Substitutions in a Helical Minibinder Against a Response Regulatory Domain

A tryptophan on a surface helix, with a leucine beside it and a second tryptophan one turn away, was the landmark of the site on this target, a response regulatory domain-containing protein. Charged side chains lay nearby, and a 78-residue minibinder met the site with two helices.

Target sequence: MSTVLVYADRADVRERVKAAIGTVPDQQLGEIEFVDVTDGRVLVAAVDHGEVDLCVLDAEATPEGGMGLSRQLKNEITDCPPTILLVARQDDRWLATWSLADAVVTHPVDPDELTAAVVGLLRARASGAPVRRPVTYAAHGTSEP

Starting binder sequence: RRGRYRNYPKGSPEWRELIEQEYEDFYEARRRIIERGRRAMDEAEGDEEEEEEVKEEFEREMVKLTKEFRETMREIKQ

Co-folded model of the target and the binder:
Amino acid sequence: MSTVLVYADRADVRERVKAAIGTVPDQQLGEIEFVDVTDGRVLVAAVDHGEVDLCVLDAEATPEGGMGLSRQLKNEITDCPPTILLVARQDDRWLATWSLADAVVTHPVDPDELTAAVVGLLRARASGAPVRRPVTYAAHGTSEP
Amino acid sequence: RRGRYRNYPKGSPEWRELIEQEYEDFYEARRRIIERGRRAMDEAEGDEEEEEEVKEEFEREMVKLTKEFRETMREIKQ
Repeated sequence: MSTVLVYADRADVRERVKAAIGTVPDQQLGEIEFVDVTDGRVLVAAVDHGEVDLCVLDAEATPEGGMGLSRQLKNEITDCPPTILLVARQDDRWLATWSLADAVVTHPVDPDELTAAVVGLLRARASGAPVRRPVTYAAHGTSEP
Repeated sequence: RRGRYRNYPKGSPEWRELIEQEYEDFYEARRRIIERGRRAMDEAEGDEEEEEEVKEEFEREMVKLTKEFRETMREIKQ
């Protein structure tokens, strides 16, 4: 059983996300329990309690969007679960990088793309294996202001 | 500032309203910084030097906002 938190202020977005993933997206993961959240403070508290295995965060949510919340979770919570950002534009990739999200999906949500991201991240979390290592990357984020 | 926050007992409805207002202000300010960064990045149109300047200013604004919010919350919870 994996717990997937869905953060968006609009119900149609939350329902679209849940319909795209379904409760059994992968036989090995078993059933997924969804938790709807519409408030940033509730989101942070829920993740801090340690019962959330993955967050899907709508970057377009109001009053607080998923990018700021993803960055906050990653900076403040030890062993923060993976986060997936739903963004309106591909040109926002630099902000998604800043947000420290583990995956980015562009609206409108493609069910296959979202499900692949969710299953991949949940499988990596369940096995304790490291997420796929970058082949080439420069060290970054070592000097915070 | 200390006096402003000492007017309400911790946990009172008034204290909770103060906390809620500060969170709303923080979220609104963070959203504005993100939107300014989006527009500035669009205006840079791939110029690497301008893009780096946008990222640096964005980071500076975010660090400042987060620090000020943490200090305010600490004072409210004293």

Every structure here was computed, and every effect reflects a prediction about the interface rather than a measurement.

In the starting model, binder residues Met41, Lys55, Phe58 and Met62 gathered around the target's Trp94, Leu95 and Trp98. Along the binder's first helix, Arg30 and Arg38 paired with acidic target residues, while Tyr23 and Tyr27 lay against target Arg41. Each mutant was compared with its parent, the best design up to that point.

The first mutant had proline in place of Phe26 and asparagine in place of Asp42, both in the first helix. Phe26 had only grazed target Gln72, whereas Asp42 had formed a salt bridge with target Arg89, close to the like charge of Asp91. The pair was predicted to be strongly deleterious, and no reliable binding arrangement emerged. Proline lacks the amide hydrogen that a helix needs, making it a plausible cause, but the substitutions were not tested separately.

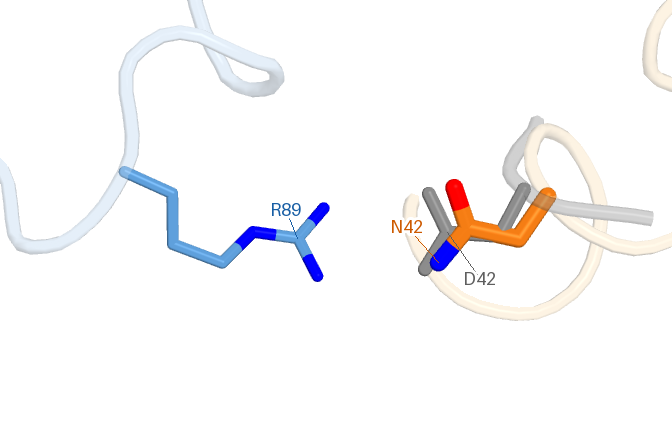
Asparagine (orange) in place of Asp42 (gray), laid onto the parent's pose beside target Arg89 (blue). In every panel, a dashed line is a polar contact in that particular model; the text counts only contacts that most of the models share.

Glutamate in place of Arg32 reversed a charge at a first-helix position that had no consistent contact with the target. The change was predicted to be neutral and was not kept. Glutamate found no partner either, which probably explains why the charge mattered little.

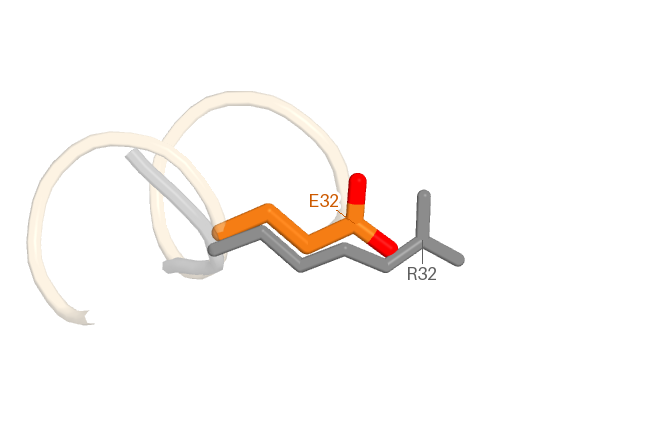
Glutamate in place of Arg32, with no target residue near enough to draw.

Proline in place of Tyr5 altered a binder loop residue that also lay clear of the target. This substitution was predicted to be beneficial, and the mutant became the parent. Pro5 stayed out of the interface, although binder Arg38 now rested against target Arg89. Proline may have stiffened the loop, but the contacts offered no direct explanation.

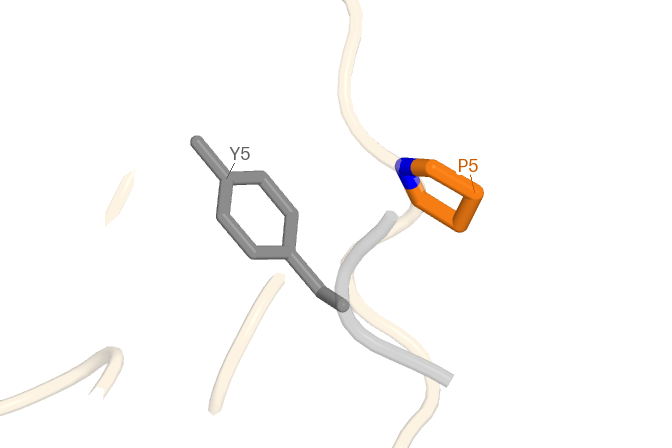
Proline in place of Tyr5, with no target residue near enough to draw.

Glutamine was then put in place of Arg30, in the first helix. The arginine had formed a salt bridge with target Glu64, lain against Gly68, and hydrogen-bonded to Gln72 and the Gly68 backbone. Its replacement was predicted to be deleterious. Glutamine merely brushed Gly68, and binder Tyr27 lost its packing against target Gly40 and Arg41. A shorter, uncharged side chain apparently could not sustain the polar network.

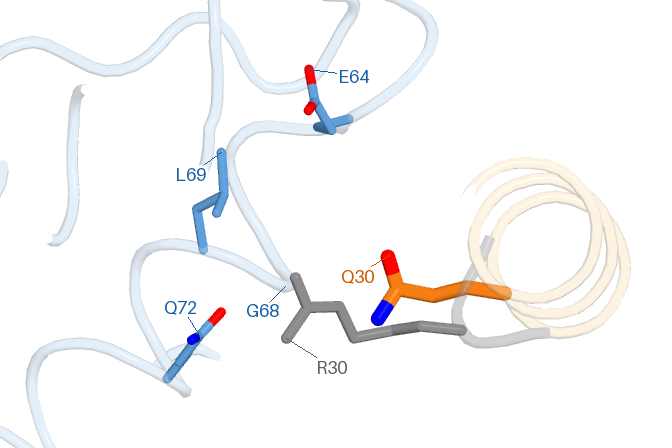
Glutamine in place of Arg30, with target Glu64, Gly68, Leu69 and Gln72.

Another mutant combined leucine in place of Tyr23, which had leaned on target Arg41, with methionine in place of Arg30, the partner of target Glu64, Gly68 and Gln72. The predicted effect was strongly deleterious. Leucine still touched Arg41 and methionine reached Gly68 and Trp98, but the binder shifted and its Tyr27 came away from target Gly40 and Arg41. A new salt bridge from binder Glu20 to Arg41 evidently did not compensate.

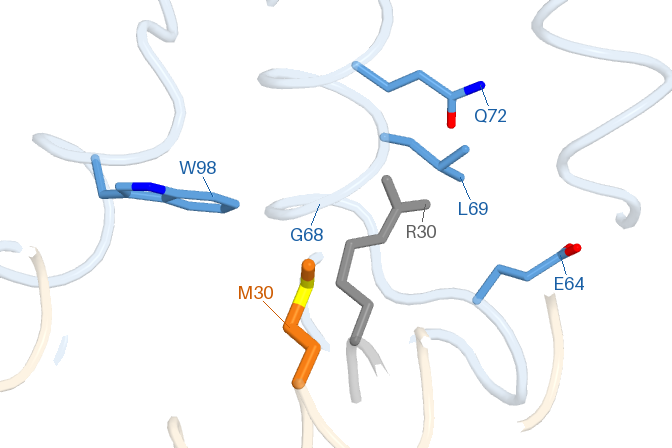
Methionine in place of Arg30, with target Glu64, Gly68, Gln72 and Trp98.

Leucine in place of Gly37, in the first helix, was paired with lysine in place of Arg70, in the second. In the parent, Gly37 had made glancing contact with target Trp94, as had Arg70 with Asn75 and Glu76. Together the substitutions were predicted to be highly deleterious, leaving the binder's placement uncertain. Leucine may have crowded the tryptophan where glycine left room, although a contribution from lysine could not be excluded.

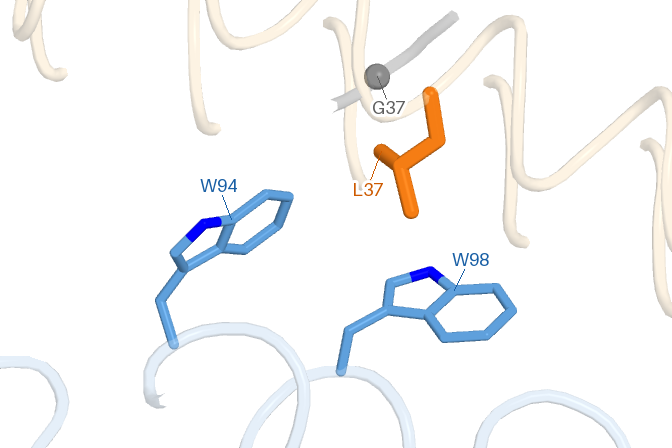
Leucine in place of Gly37, with target Trp94 and Trp98.

Leucine in place of Phe58 changed the second-helix residue that had nestled among target Trp94, Leu95 and Trp98. This was predicted to be strongly deleterious, and no dependable model of the complex resulted. Hydrophobicity alone thus seemed insufficient: the broad, flat ring probably fitted the tryptophans in a way that a smaller, branched side chain could not.

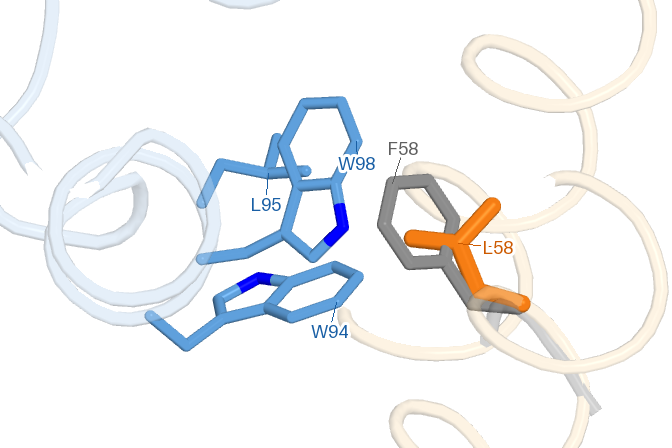
Leucine in place of Phe58, laid onto the parent's pose with target Trp94, Leu95 and Trp98.

In the first helix, glutamate was tried in place of Arg31, which had hydrogen-bonded to the backbone of target Pro63. The prediction was neutral, so the parent was retained. Glutamate lay against target Glu64 and hydrogen-bonded to the backbone of Gly65, suggesting that one hold on this target loop had been traded for a comparable one.

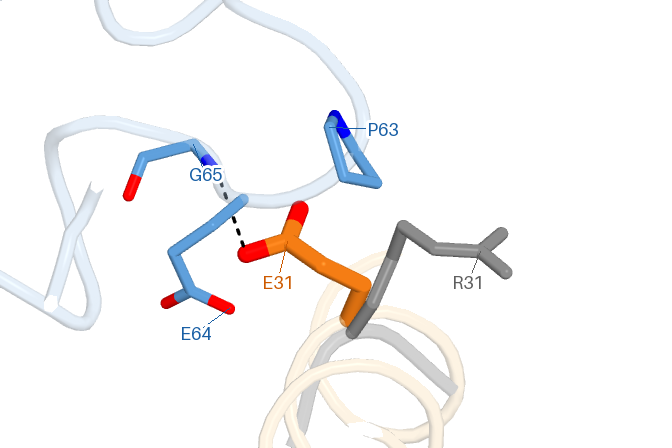
Glutamate in place of Arg31, with target Pro63, Glu64 and Gly65.

Valine in place of Ile19 and lysine in place of Tyr23 were introduced together in the first helix. Tyr23 had packed against target Arg41, which Ile19 only skimmed. This mutant was predicted to be severely deleterious. Valine made no lasting contact, lysine settled on target Pro63, and the binder moved so that its Tyr27 left Gly40, Arg41 and Glu64 for Thr62. Repulsion between lysine and Arg41 might have driven the move, though neither substitution was isolated.

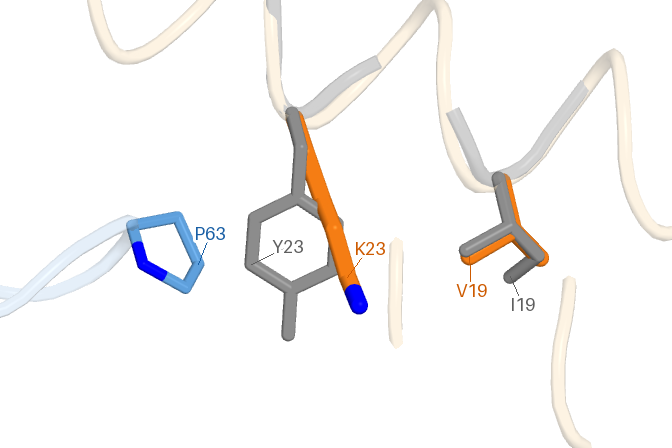
Lysine in place of Tyr23 and valine in place of Ile19, with the parent laid onto the new pose near target Pro63.

Valine in place of Phe58 again altered the contact with target Trp94, Leu95 and Trp98. A strongly deleterious effect was predicted, with no trustworthy position for the binder. Valine is smaller than leucine and less suited to a helix, and it presumably also failed to cover the aromatic patch.

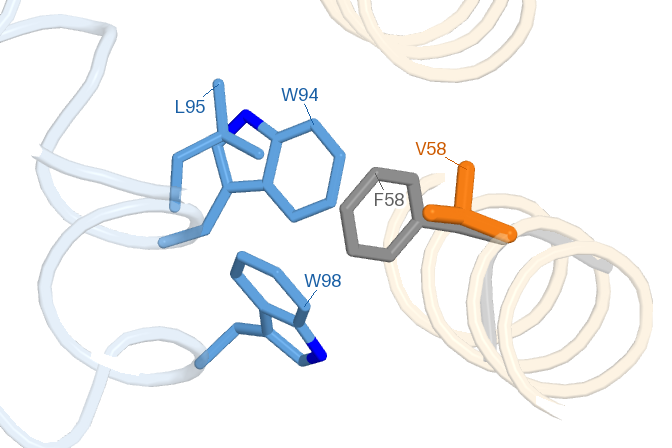
Valine in place of Phe58, laid onto the parent's pose with target Trp94, Leu95 and Trp98.

Glutamine went in place of Met41, a first-helix residue that had rested on target Trp94. The substitution was predicted to be highly deleterious. Glutamine still lay against Trp94, so the contacts alone did not account for the result. Its polar amide was perhaps a poorer partner for the indole ring than methionine's nonpolar, polarizable thioether.

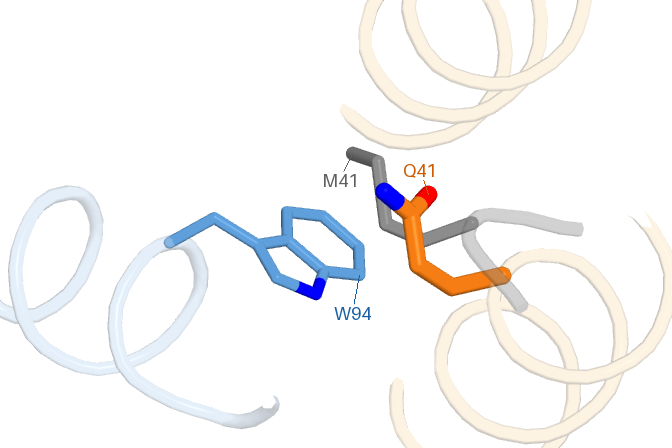
Glutamine in place of Met41, with target Trp94.

Aspartate in place of Glu20 shortened a first-helix side chain that had scarcely touched target Arg41. It was predicted to be beneficial and was carried forward with Pro5. Aspartate formed a salt bridge with Arg41, probably because the shorter, less flexible chain held the same charge in a more suitable position.

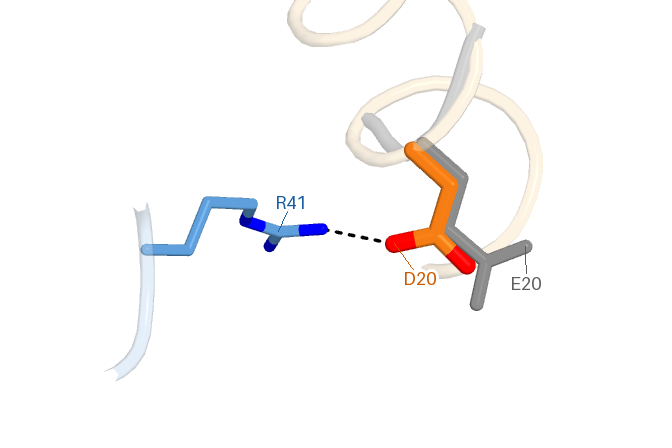
Aspartate in place of Glu20, with target Arg41.

The next mutant carried histidine in place of Tyr27 and asparagine in place of Phe58, one in each helix. Tyr27 had packed against target Gly40, Arg41 and Glu64, and Phe58 against the tryptophan patch. The combination was predicted to be strongly deleterious, and the binder could not be placed with confidence. Given the earlier mutants at position 58, loss of the phenyl ring could have sufficed, so the effect of histidine remained unknown.

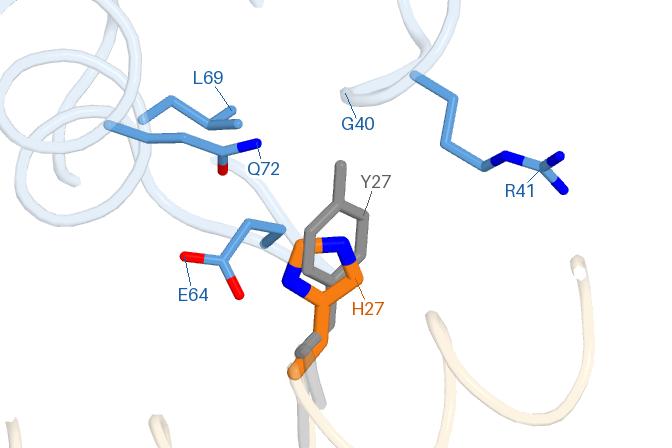
Histidine in place of Tyr27, laid onto the parent's pose with target Gly40, Arg41 and Glu64.

In the second helix, histidine in place of Phe69 accompanied tyrosine in place of Arg70. Phe69 had made no regular target contact, and Arg70 had only brushed Asn75 and Glu76. The pair was predicted to be beneficial, and both joined the parent. His69 stayed off the target, while Tyr70 packed against Glu76 and hydrogen-bonded to it; binder Arg31 also gained a salt bridge with target Glu64. A rigid ring bearing a hydroxyl may suit this edge of the site, but the gain could not be assigned to either substitution alone.

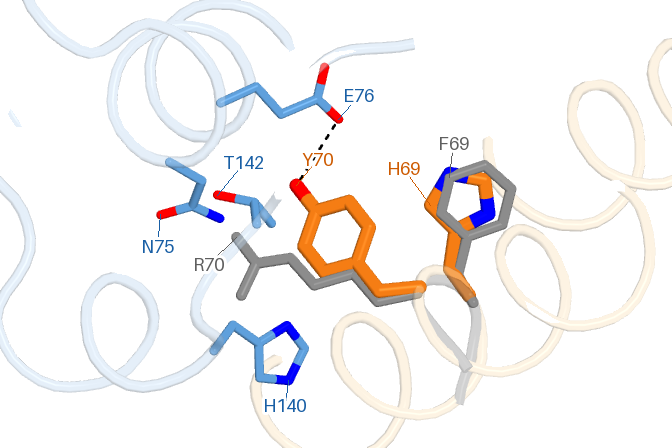
Tyrosine in place of Arg70 and histidine in place of Phe69, with the parent laid onto the new pose near target Asn75, Glu76, His140 and Thr142.

Methionine in place of Arg30 was now tested alone, in a parent whose arginine still engaged target Glu64, Gly68 and Gln72. The predicted effect was deleterious. Methionine packed against Gly68 and Trp98, and the binder shifted, moving its Tyr27 from target Arg41 toward Gly68 and Leu69. Glu64 lost its salt bridges to binder positions 30 and 31, a loss that the new contacts seemingly could not offset.

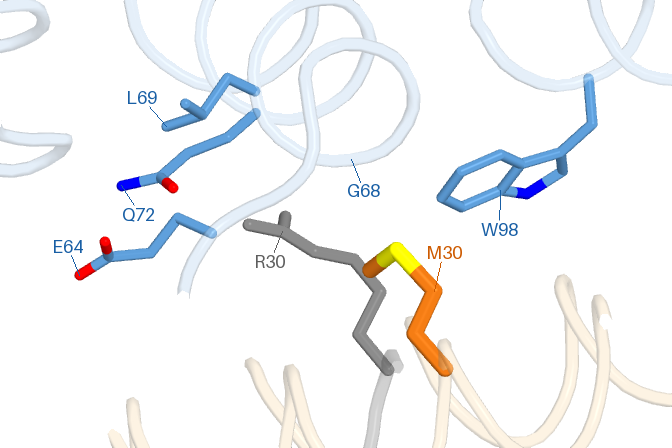
Methionine in place of Arg30, with target Glu64, Gly68, Leu69, Gln72 and Trp98.

Tyrosine was put in place of Arg38, the first-helix residue that had formed salt bridges with target Glu60 and Asp92. This was predicted to be strongly deleterious. The ring lay against Asp92 and Leu95, and binder Arg31 lost its salt bridge with target Glu64. Covering an acidic patch without supplying a countercharge was the likely cost.

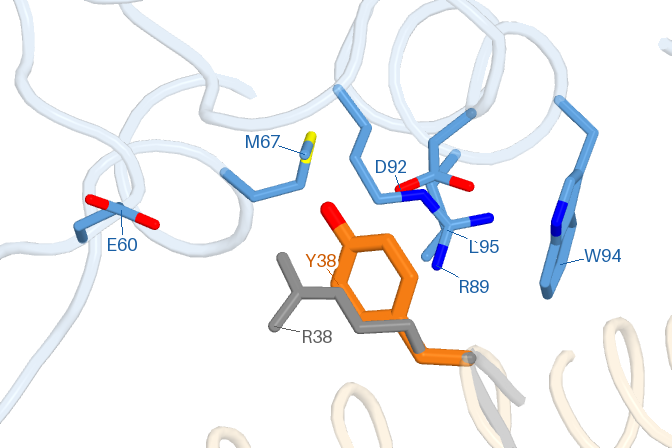
Tyrosine in place of Arg38, with target Glu60, Arg89, Asp92 and Leu95.

Tyrosine in place of Arg30 set an aromatic ring where arginine had met target Glu64, Gly68 and Gln72. The mutant was predicted to be deleterious. Tyrosine kept the hydrogen bond to the Gly68 backbone and packed against Gly65, Met67, Gly68 and Trp98, but the binder shifted, drawing its Tyr23 and Tyr27 off target Arg41. Like glutamine and methionine, tyrosine lacked the links to Glu64 and Gln72, which suggested that arginine helped hold the helix in register.

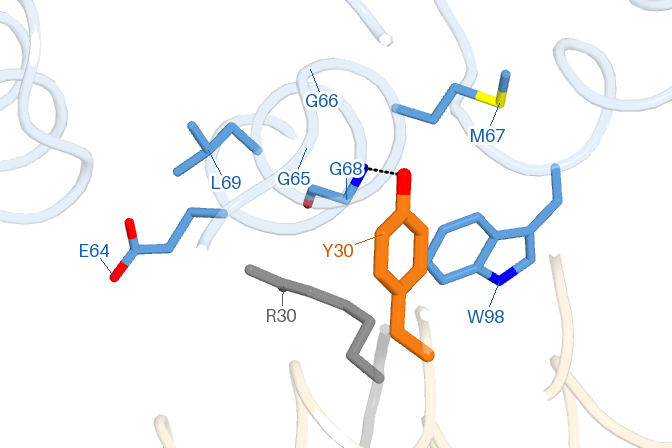
Tyrosine in place of Arg30, with target Glu64, Gly65, Met67, Gly68 and Trp98.

The best design overall carried proline in place of Tyr5, aspartate in place of Glu20, histidine in place of Phe69 and tyrosine in place of Arg70. Together these were predicted to be strongly beneficial relative to the start, and the interface was modelled with confidence.

Final binder sequence: RRGRPRNYPKGSPEWRELIDQEYEDFYEARRRIIERGRRAMDEAEGDEEEEEEVKEEFEREMVKLTKEHYETMREIKQ

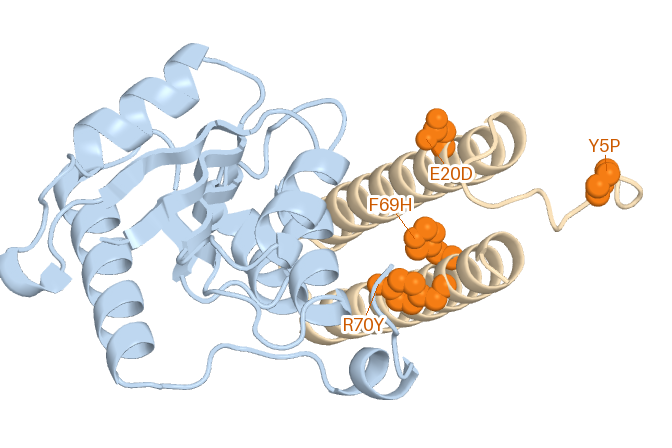
The final complex, with the target pale blue, the binder pale orange and the side chains that differ from the start as orange spheres.

The predictions favored a binder that covered target Trp94, Leu95 and Trp98 with phenylalanine at position 58, supported by methionine at 41. They also favored arginine at binder position 30, facing target Glu64, Gly68 and Gln72, and at 38, facing Glu60 and Asp92. Target Arg41 was best met by aspartate at binder position 20 alongside tyrosines at 23 and 27, though those rings were never replaced singly. Tyrosine at 70, facing target Glu76, was favored in company with histidine at 69, as was proline in the loop at 5, while positions 31 and 32 tolerated charge reversal.

The changes to avoid, on these predictions, were smaller aliphatic residues at 58, a polar amide at 41 and uncharged residues at 30 or 38, even when they added packing. With less certainty, since each came with a second substitution, the same held for proline within the first helix, bulk at 37 and a positive charge at 23.